# Side-chain swaps in a minibinder against a DUF2624 protein

The target is a DUF2624 domain-containing protein from Bacillaceae.

Target sequence: MNIIMQQLINQKINSITESEFIQLAHKHGYQVTPAQTKAIFKIIKAQRIDIGNRSQIDQILERLRTETDPYIAGVVDELFEQFQHYLD

Starting binder sequence: SDEEKIKIIIEIIDLFTIAIFLLQAAIELAPEAEEDEEAREIYEQILSQLADIAKRIISLFKQLQQ

Backbone model:
């Protein structure tokens, strides 16, 4: 189950279109405009996160901690700790 | 129940997908947000949504583990 969830998340990230992302976000209560989505996808195409790459995730969290509100970075850090625990 | 666990897993996958896109966008937008007010507004919105999504996923993982 754990490795399967990781593979499904990575597959969805790599295949989702701008239209599908807008629909997915709206389904879960997050308002994203087509303009915002286009900007996000332009950024995503330049780099790709592998949710299973712990070193990459650790580097991202450190950047978030140093460049953002420490509270938000702490919440995201707990998310990945829970995800890693579930994978184990 | 198995049906309830499947619904939770599907929701986690959906929310995690959104979170990853927002996380990547926030990381790459952070330098631009220091110099451009429009970029700063988008950046702050992304961080707020990311914090909310992360908390929801954490709660769902805890439910799944019970």
């Amino acid at each position: 189950m754990n490795i399967i969830m990781q593979q499904l998340i990575n597959q969805k990230i790599n295949s989702i279109t701008e239209s599908e992302f807008i629909q997915l976000a709206h389904k879960h209560g997050y308002q994203v405009t087509p303009a915002q989505t286009k900007a996000i996808f332009k950024i995503i195409k330049a780099q790709r996160i592998d949710i299973g790459n712990r070193s990459q995730i650790d580097q991202i969290l450190e950047r978030l901690r140093t460049e953002t509100d420490p509270y938000i970075a702490g919440v995201v850090d707990e998310l990945f700790e829970q995800f890693q625990h579930y994978l184990d | 129940s198995d049906e309830e666990k499947i619904k939770i897993i599907i929701e986690i996958i959906d929310l995690f997908t959104i979170a990853i896109f927002l996380l990547q966008a926030a990381i790459e937008l952070a330098p631009e947000a220091e110099e451009d007010e429009e970029a700063r507004e988008i950046y702050e919105q992304i961080l707020s949504q990311l914090a909310d999504i992360a908390k929801r996923i954490i709660s769902l993982f805890k439910q799944l583990q019970q």

Every structure and every effect on binding described here is predicted by computation, not measured.

## 1. I18→K/F21→S

In the binder's first helix, I18 rests against target F21, L24, A25 and H28, while binder F21 sits among target I13, I16, F21, I40, F41 and I44. Predicted affinity falls sharply. The variant cannot be placed reliably on the target, probably because a charge and a small polar group suit this greasy surface poorly.

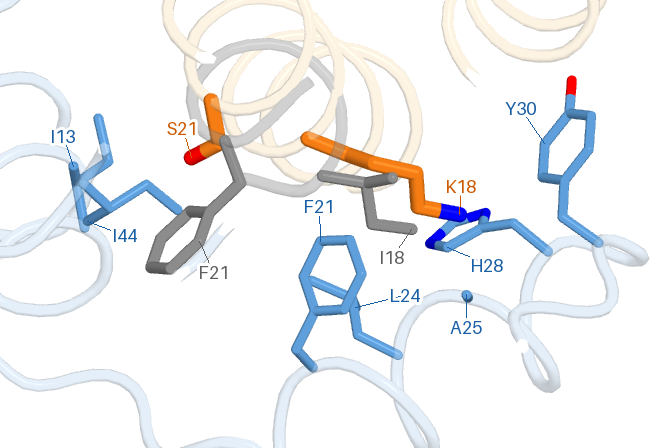
I18→K and F21→S near target I13, F21, L24 and I44, with old side chains gray, new ones orange and target residues blue. Throughout, dashed lines are the polar contacts of just the one model drawn; the text follows the consensus of the predictions, so the two can differ.

## 2. I12→V/L50→M

Binder I12 grazes target M5, and L50, in the second helix, contacts target V76. The pair is predicted to be neutral, so the parent sequence stays. Valine still grazes M5, and methionine lightly brushes target I72 and V76. Both swaps preserve hydrophobic character, which may explain the tolerance.

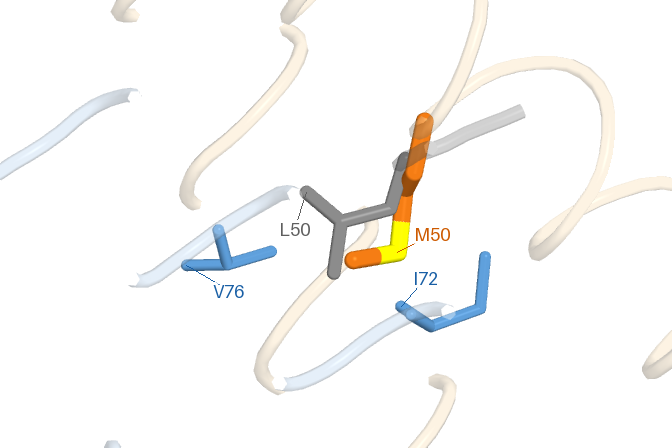
L50→M beside target I72 and V76.

## 3. Y43→L/D52→E

On the second helix, binder Y43 hydrogen-bonds to the backbone of target E67 and touches T68, while binder D52 lies against target Y30 and hydrogen-bonds to it. The swaps are predicted to stabilize the complex, and both enter the parent sequence.

Leucine finds no lasting partner here, and glutamate touches Y30 without the hydrogen bond. Elsewhere, binder E11 and L15 gain contacts with target H28 and Y30, respectively, while other contacts disappear. These changes do not clearly explain the gain.

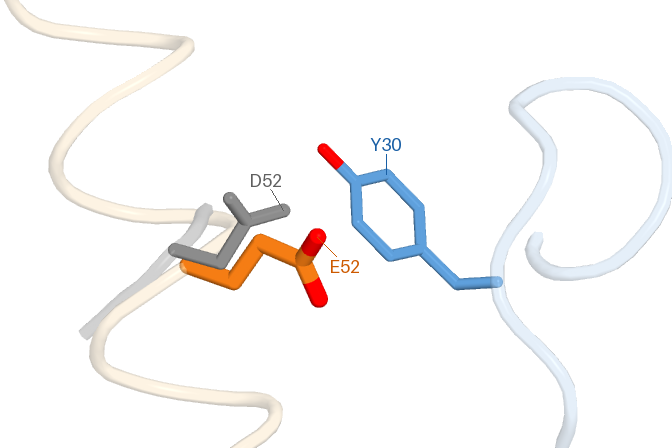
D52→E beside target Y30.

## 4. I27→A/E28→N

Late in the first helix, binder I27 leans on target I60, R63 and L64, and binder E28 touches target I43. This variant is predicted to be strongly deleterious and is dropped. Alanine keeps only a backbone hydrogen bond to R63, whereas asparagine retains I43 and also bonds to R63. Lost isoleucine packing is a plausible cause, though the swaps are not tested separately.

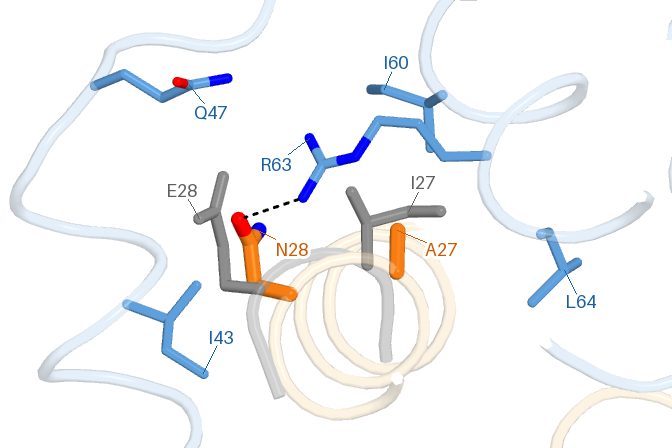
I27→A and E28→N with target I43, I60, R63 and L64.

## 5. L22→I/I46→K

Binder L22, in the first helix, skims target F21 and I40, and binder I46, in the second, contacts I40. Predicted affinity hardly moves, and neither swap is kept. The new isoleucine brushes target Y30, and lysine hydrogen-bonds to target Q36. That polar contact may offset the lost packing.

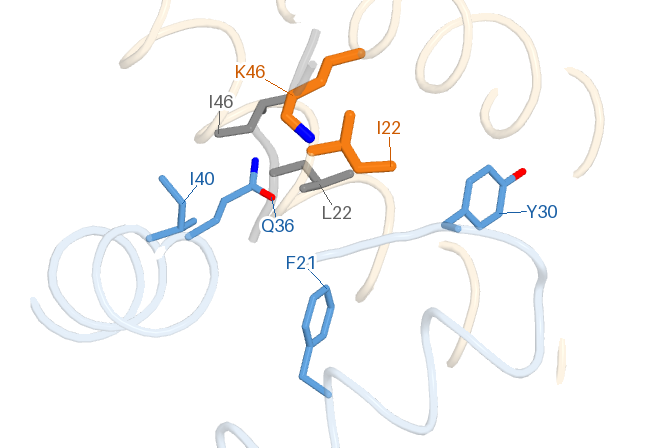
L22→I and I46→K near target F21, Y30, Q36 and I40.

## 6. E11→Q/I20→V

In the first helix, binder E11 touches target H28, and binder I20 meets target I13, I49, I51 and F80. The predicted effect is neutral, leaving the parent sequence unchanged. Glutamine only grazes H28, while valine keeps I13 and I49. Position 20 apparently tolerates a slightly smaller hydrophobic group.

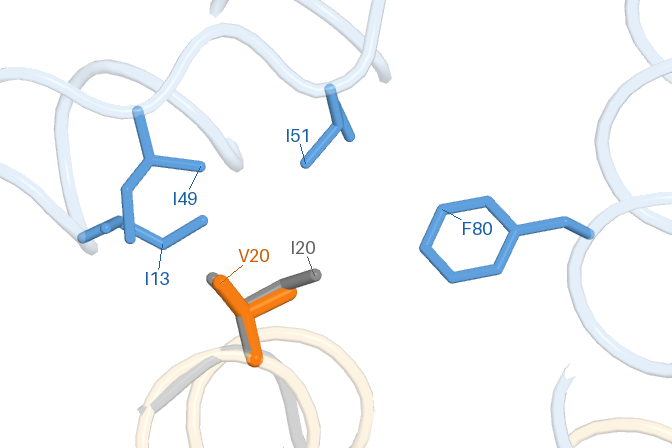
I20→V among target I13, I49, I51 and F80.

## 7. A51→M/I58→S

Along the second helix, binder A51 contacts target I72, and binder I58 lies against target E78, L79 and Q82. The pair is predicted to destabilize the complex greatly and is discarded. Methionine reaches target V75, E78 and L79, while serine makes only a faint contact with target Y86. Added bulk at one site and lost hydrophobic surface at the other may unseat the helix.

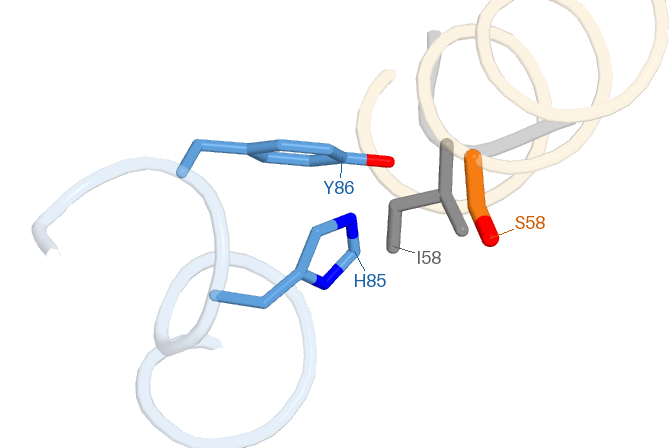
I58→S near target H85 and Y86, with the old binder overlaid on the new pose.

## 8. A25→Y/I42→E

Binder A25, in the first helix, touches target I40, while binder I42, in the second, has no consistent target contact. Predicted affinity rises, and this variant becomes the parent sequence.

Tyrosine spreads across target Q36, A39 and I40, and glutamate hydrogen-bonds to Q36. The ring probably covers surface that alanine cannot reach, while the carboxylate suits the glutamine's amide. Either swap, or both, could supply the gain.

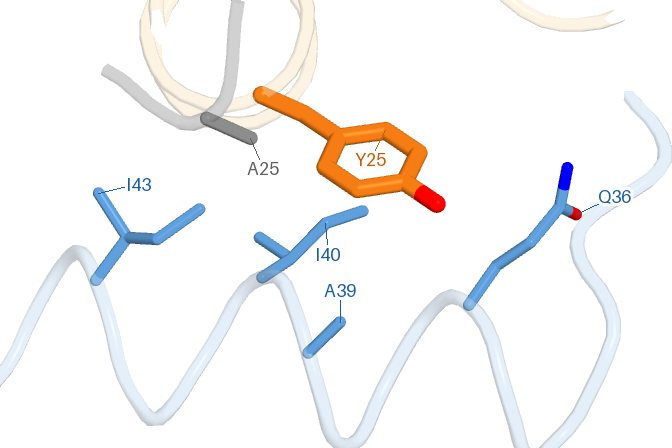
A25→Y beside target Q36, A39, I40 and I43.

## 9. Q24→M/I53→A

Binder Q24, in the first helix, contacts target I44 and I49 and hydrogen-bonds to the backbone of Q47. On the second helix, I53 rests on target Y30. The swaps are predicted to be beneficial, and both are carried forward.

Methionine gives up the hydrogen bond but nestles among target I43, I44, I49 and I60, a cluster that likely prefers a nonpolar side chain. Alanine still touches Y30 and adds a backbone hydrogen bond to it, perhaps by allowing a closer approach. The two contributions cannot be separated.

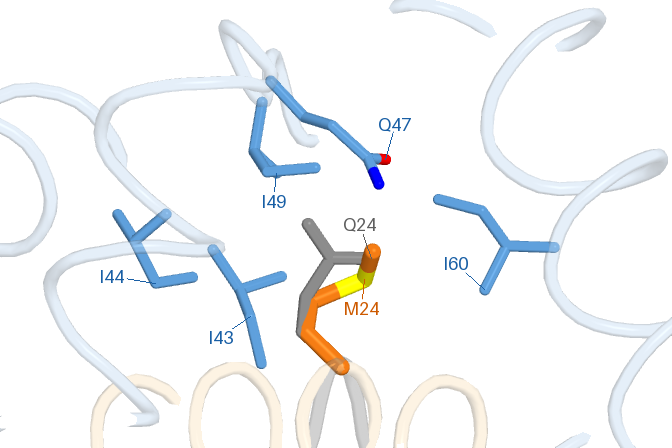
Q24→M among target I43, I44, Q47, I49 and I60.

## 10. I13→Q/L22→W

In the first helix, binder I13 sits against target L8 and I9, and binder L22 just reaches target V32. Predicted affinity falls, so the parent sequence stands. Glutamine keeps both neighbors, adds target K12 and bonds to the L8 backbone, while tryptophan meets target Y30. Despite these additions, a polar group beside aliphatic residues, or the ring's bulk, may carry a cost.

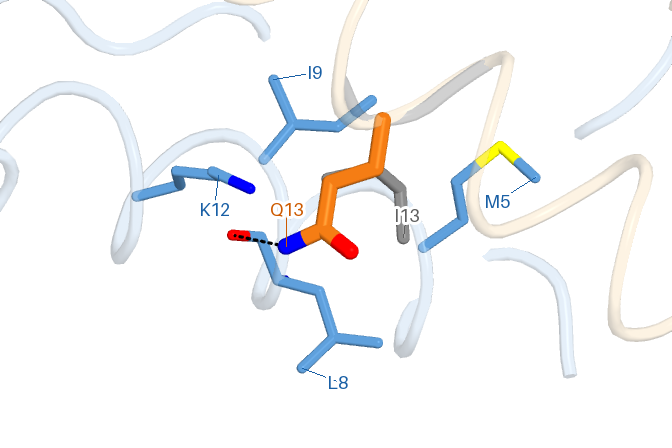
I13→Q near target M5, L8, I9 and K12.

## 11. I13→M/E42→R

Binder I13 contacts target L8 and I9, and binder E42 hydrogen-bonds to target Q36. This combination is predicted to be deleterious and is set aside. Methionine retains both contacts, but arginine only skims Q36. The loss could reflect the missing hydrogen bond, a poorer fit of unbranched methionine, or both.

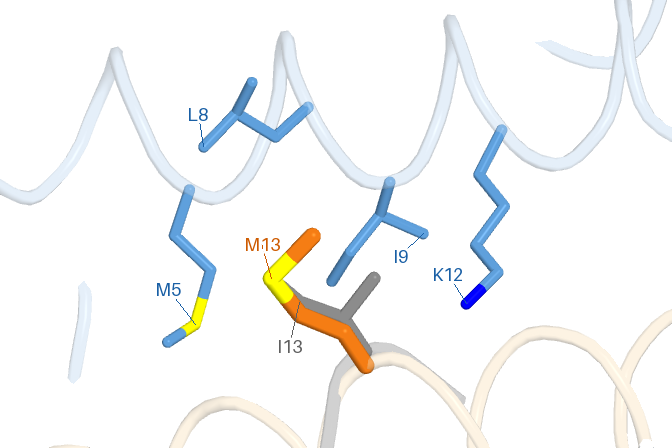
I13→M near target M5, L8, I9 and K12.

## 12. F16→M/I20→M

Midway along the first helix, binder F16 contacts target I9, I51, L79, F80 and F83, and binder I20 touches target I13 and I51. The complex is predicted to be about as stable as before, and the swaps are not adopted. Binder M16 keeps all the ring's partners, while M20 meets target I13, I49 and F80. Hydrophobic bulk seems to matter more here than aromaticity.

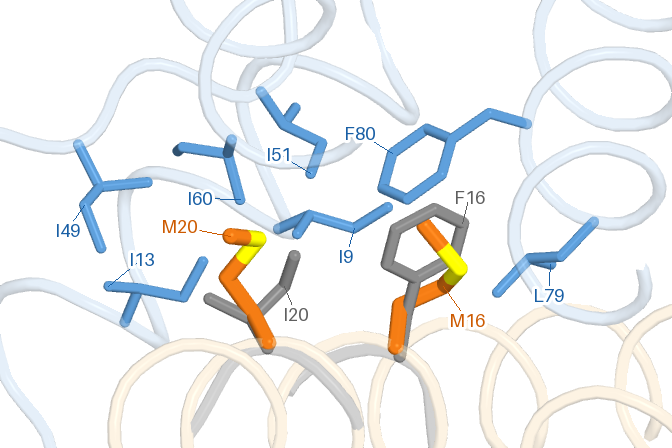
F16→M and I20→M among target I9, I13, I49, I51, L79 and F80.

## 13. L23→R/E28→R

On the first helix, binder L23 rests against target I60 and L64, and binder E28 against target I43. Predicted affinity falls steeply, and the variant is dropped.

The binder shifts: its R23 forms a salt bridge with target D77 amid L61, V76 and F80, and its R28 moves to target L64. Binder F16 loses target I51, L79 and F80. Accommodating new charges on this hydrophobic face probably costs more than the salt bridge returns.

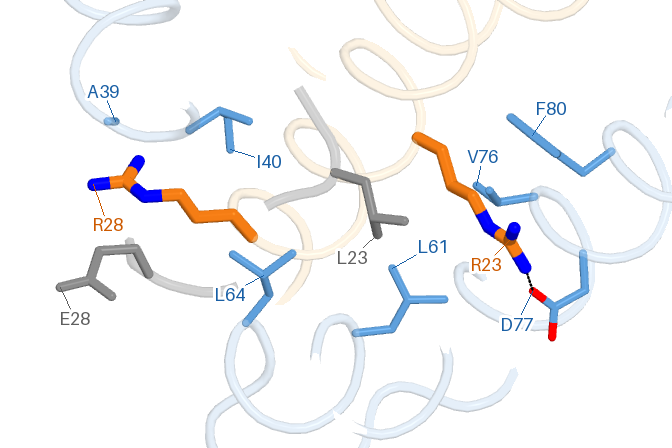
L23→R and E28→R with target L61, L64, V76, D77 and F80.

## 14. E28→W/I57→L

Binder E28 touches target I43, and I57, in the second helix, touches target L79. The swaps are predicted to destabilize the complex, and neither is retained. Tryptophan and leucine keep those same partners, so the contacts do not explain the decline.

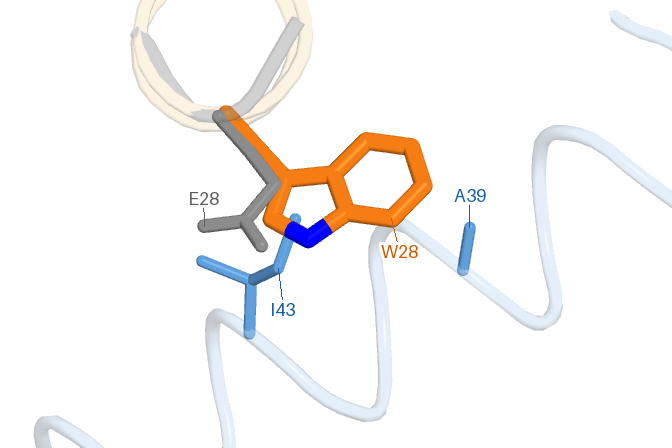
E28→W beside target A39 and I43.

## 15. E11→Q/E28→N

Binder E11 now only brushes target H28, while binder E28 contacts target I43. Predicted affinity is essentially unchanged, and the parent sequence stays. Glutamine has no persistent contact, and asparagine keeps I43. This tolerance points toward I27→A as the main liability in variant 4, although the parent sequence differs.

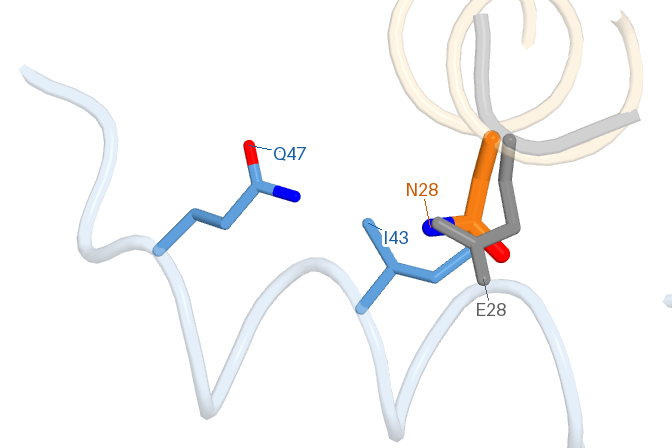
E28→N beside target I43 and Q47.

## 16. I27→A/F61→L

Binder I27 contacts target I60 and R63. Near the end of the second helix, F61 sits among target M5, Q82, F83 and Y86. The variant is predicted to be deleterious and is not kept. Alanine offers only a backbone hydrogen bond to R63, and leucine loses M5. Both swaps remove hydrophobic surface, so either may contribute.

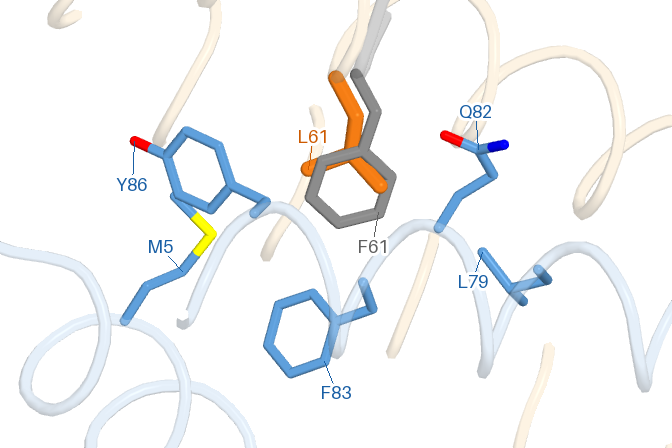
F61→L among target M5, Q82, F83 and Y86.

## 17. A26→L/R56→F

Binder A26, in the first helix, lightly touches target L64 and T68. In the second, R56 hydrogen-bonds to target Y30 and the backbone of H28. A large fall in predicted affinity leaves the parent sequence in place. Leucine settles against L64, but phenylalanine finds no stable partner, and binder D14 loses its hydrogen bond to H28. Disruption of this polar network, or crowding at position 26, may be responsible.

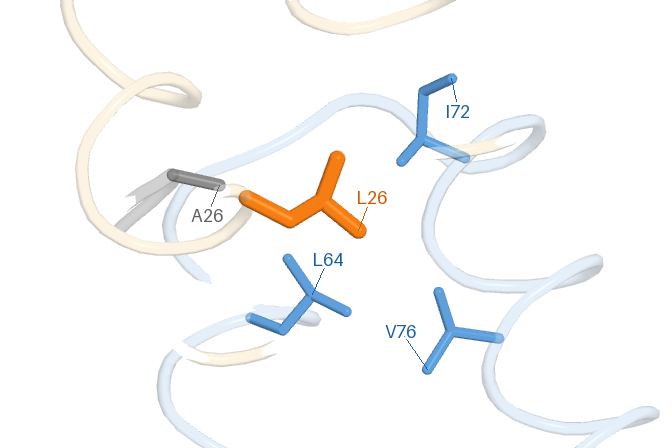
A26→L near target L64, I72 and V76.

## 18. F21→M/I27→A

Binder F21 fills the pocket of target I13, I16, F21, I40, F41 and I44, and binder I27 meets target I60 and R63. Together the swaps are predicted to destabilize the complex, and they are left out. Methionine keeps the pocket contacts except I13, while alanine again makes only its backbone bond to R63. Reduced packing is the likely cause, but methionine's own effect remains uncertain.

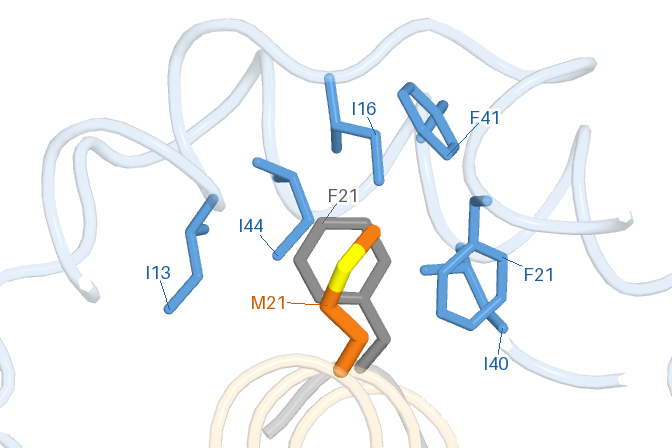
F21→M among target I13, I16, F21, I40, F41 and I44.

## The best sequence

Variant 9 is the best overall, with predicted affinity far above that of the starting binder. It carries Q24→M/A25→Y/I42→E/Y43→L/D52→E/I53→A.

Final binder sequence: SDEEKIKIIIEIIDLFTIAIFLLMYAIELAPEAEEDEEAREELEQILSQLAEAAKRIISLFKQLQQ

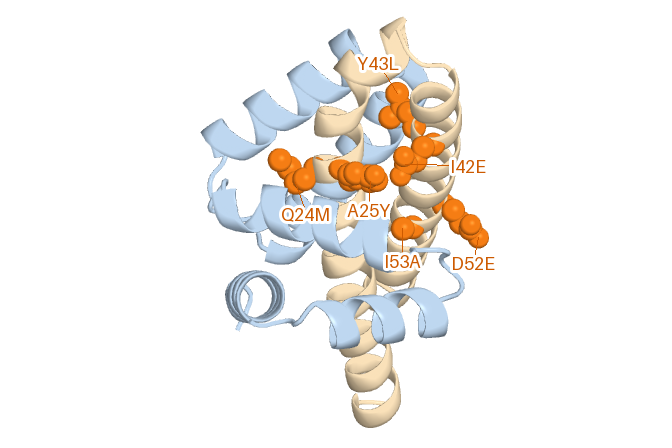
The final complex, with the target pale blue, the binder pale orange and side chains that differ from the start as orange spheres.

## What this target wants from a binder

The predictions favor a broad hydrophobic face, built from binder I13, F16, I18, I20, F21, L23 and I27 on the first helix and L50, I58 and F61 on the second. Positions 16, 20 and 50 accept other nonpolar side chains. The favored variants also place methionine at 24 in the target's isoleucine cluster, tyrosine at 25 over target Q36, A39 and I40, and a small alanine at 53 beside target Y30. Leucine at 43 with glutamate at 52 is favored too, without a clear structural reason.

Around that face, the predictions favor polar partners: binder D14 for target K12 and H28, binder R56 for target H28 and Y30, and binder E42 for target Q36.

They argue against putting positive charge at binder positions 18 or 23, shrinking 21, 27 or 58 to a very small residue, adding bulk at 26 or 51, or removing the hydrogen-bonding group at 56. Because every swap comes with a partner, these single-position preferences remain inferences.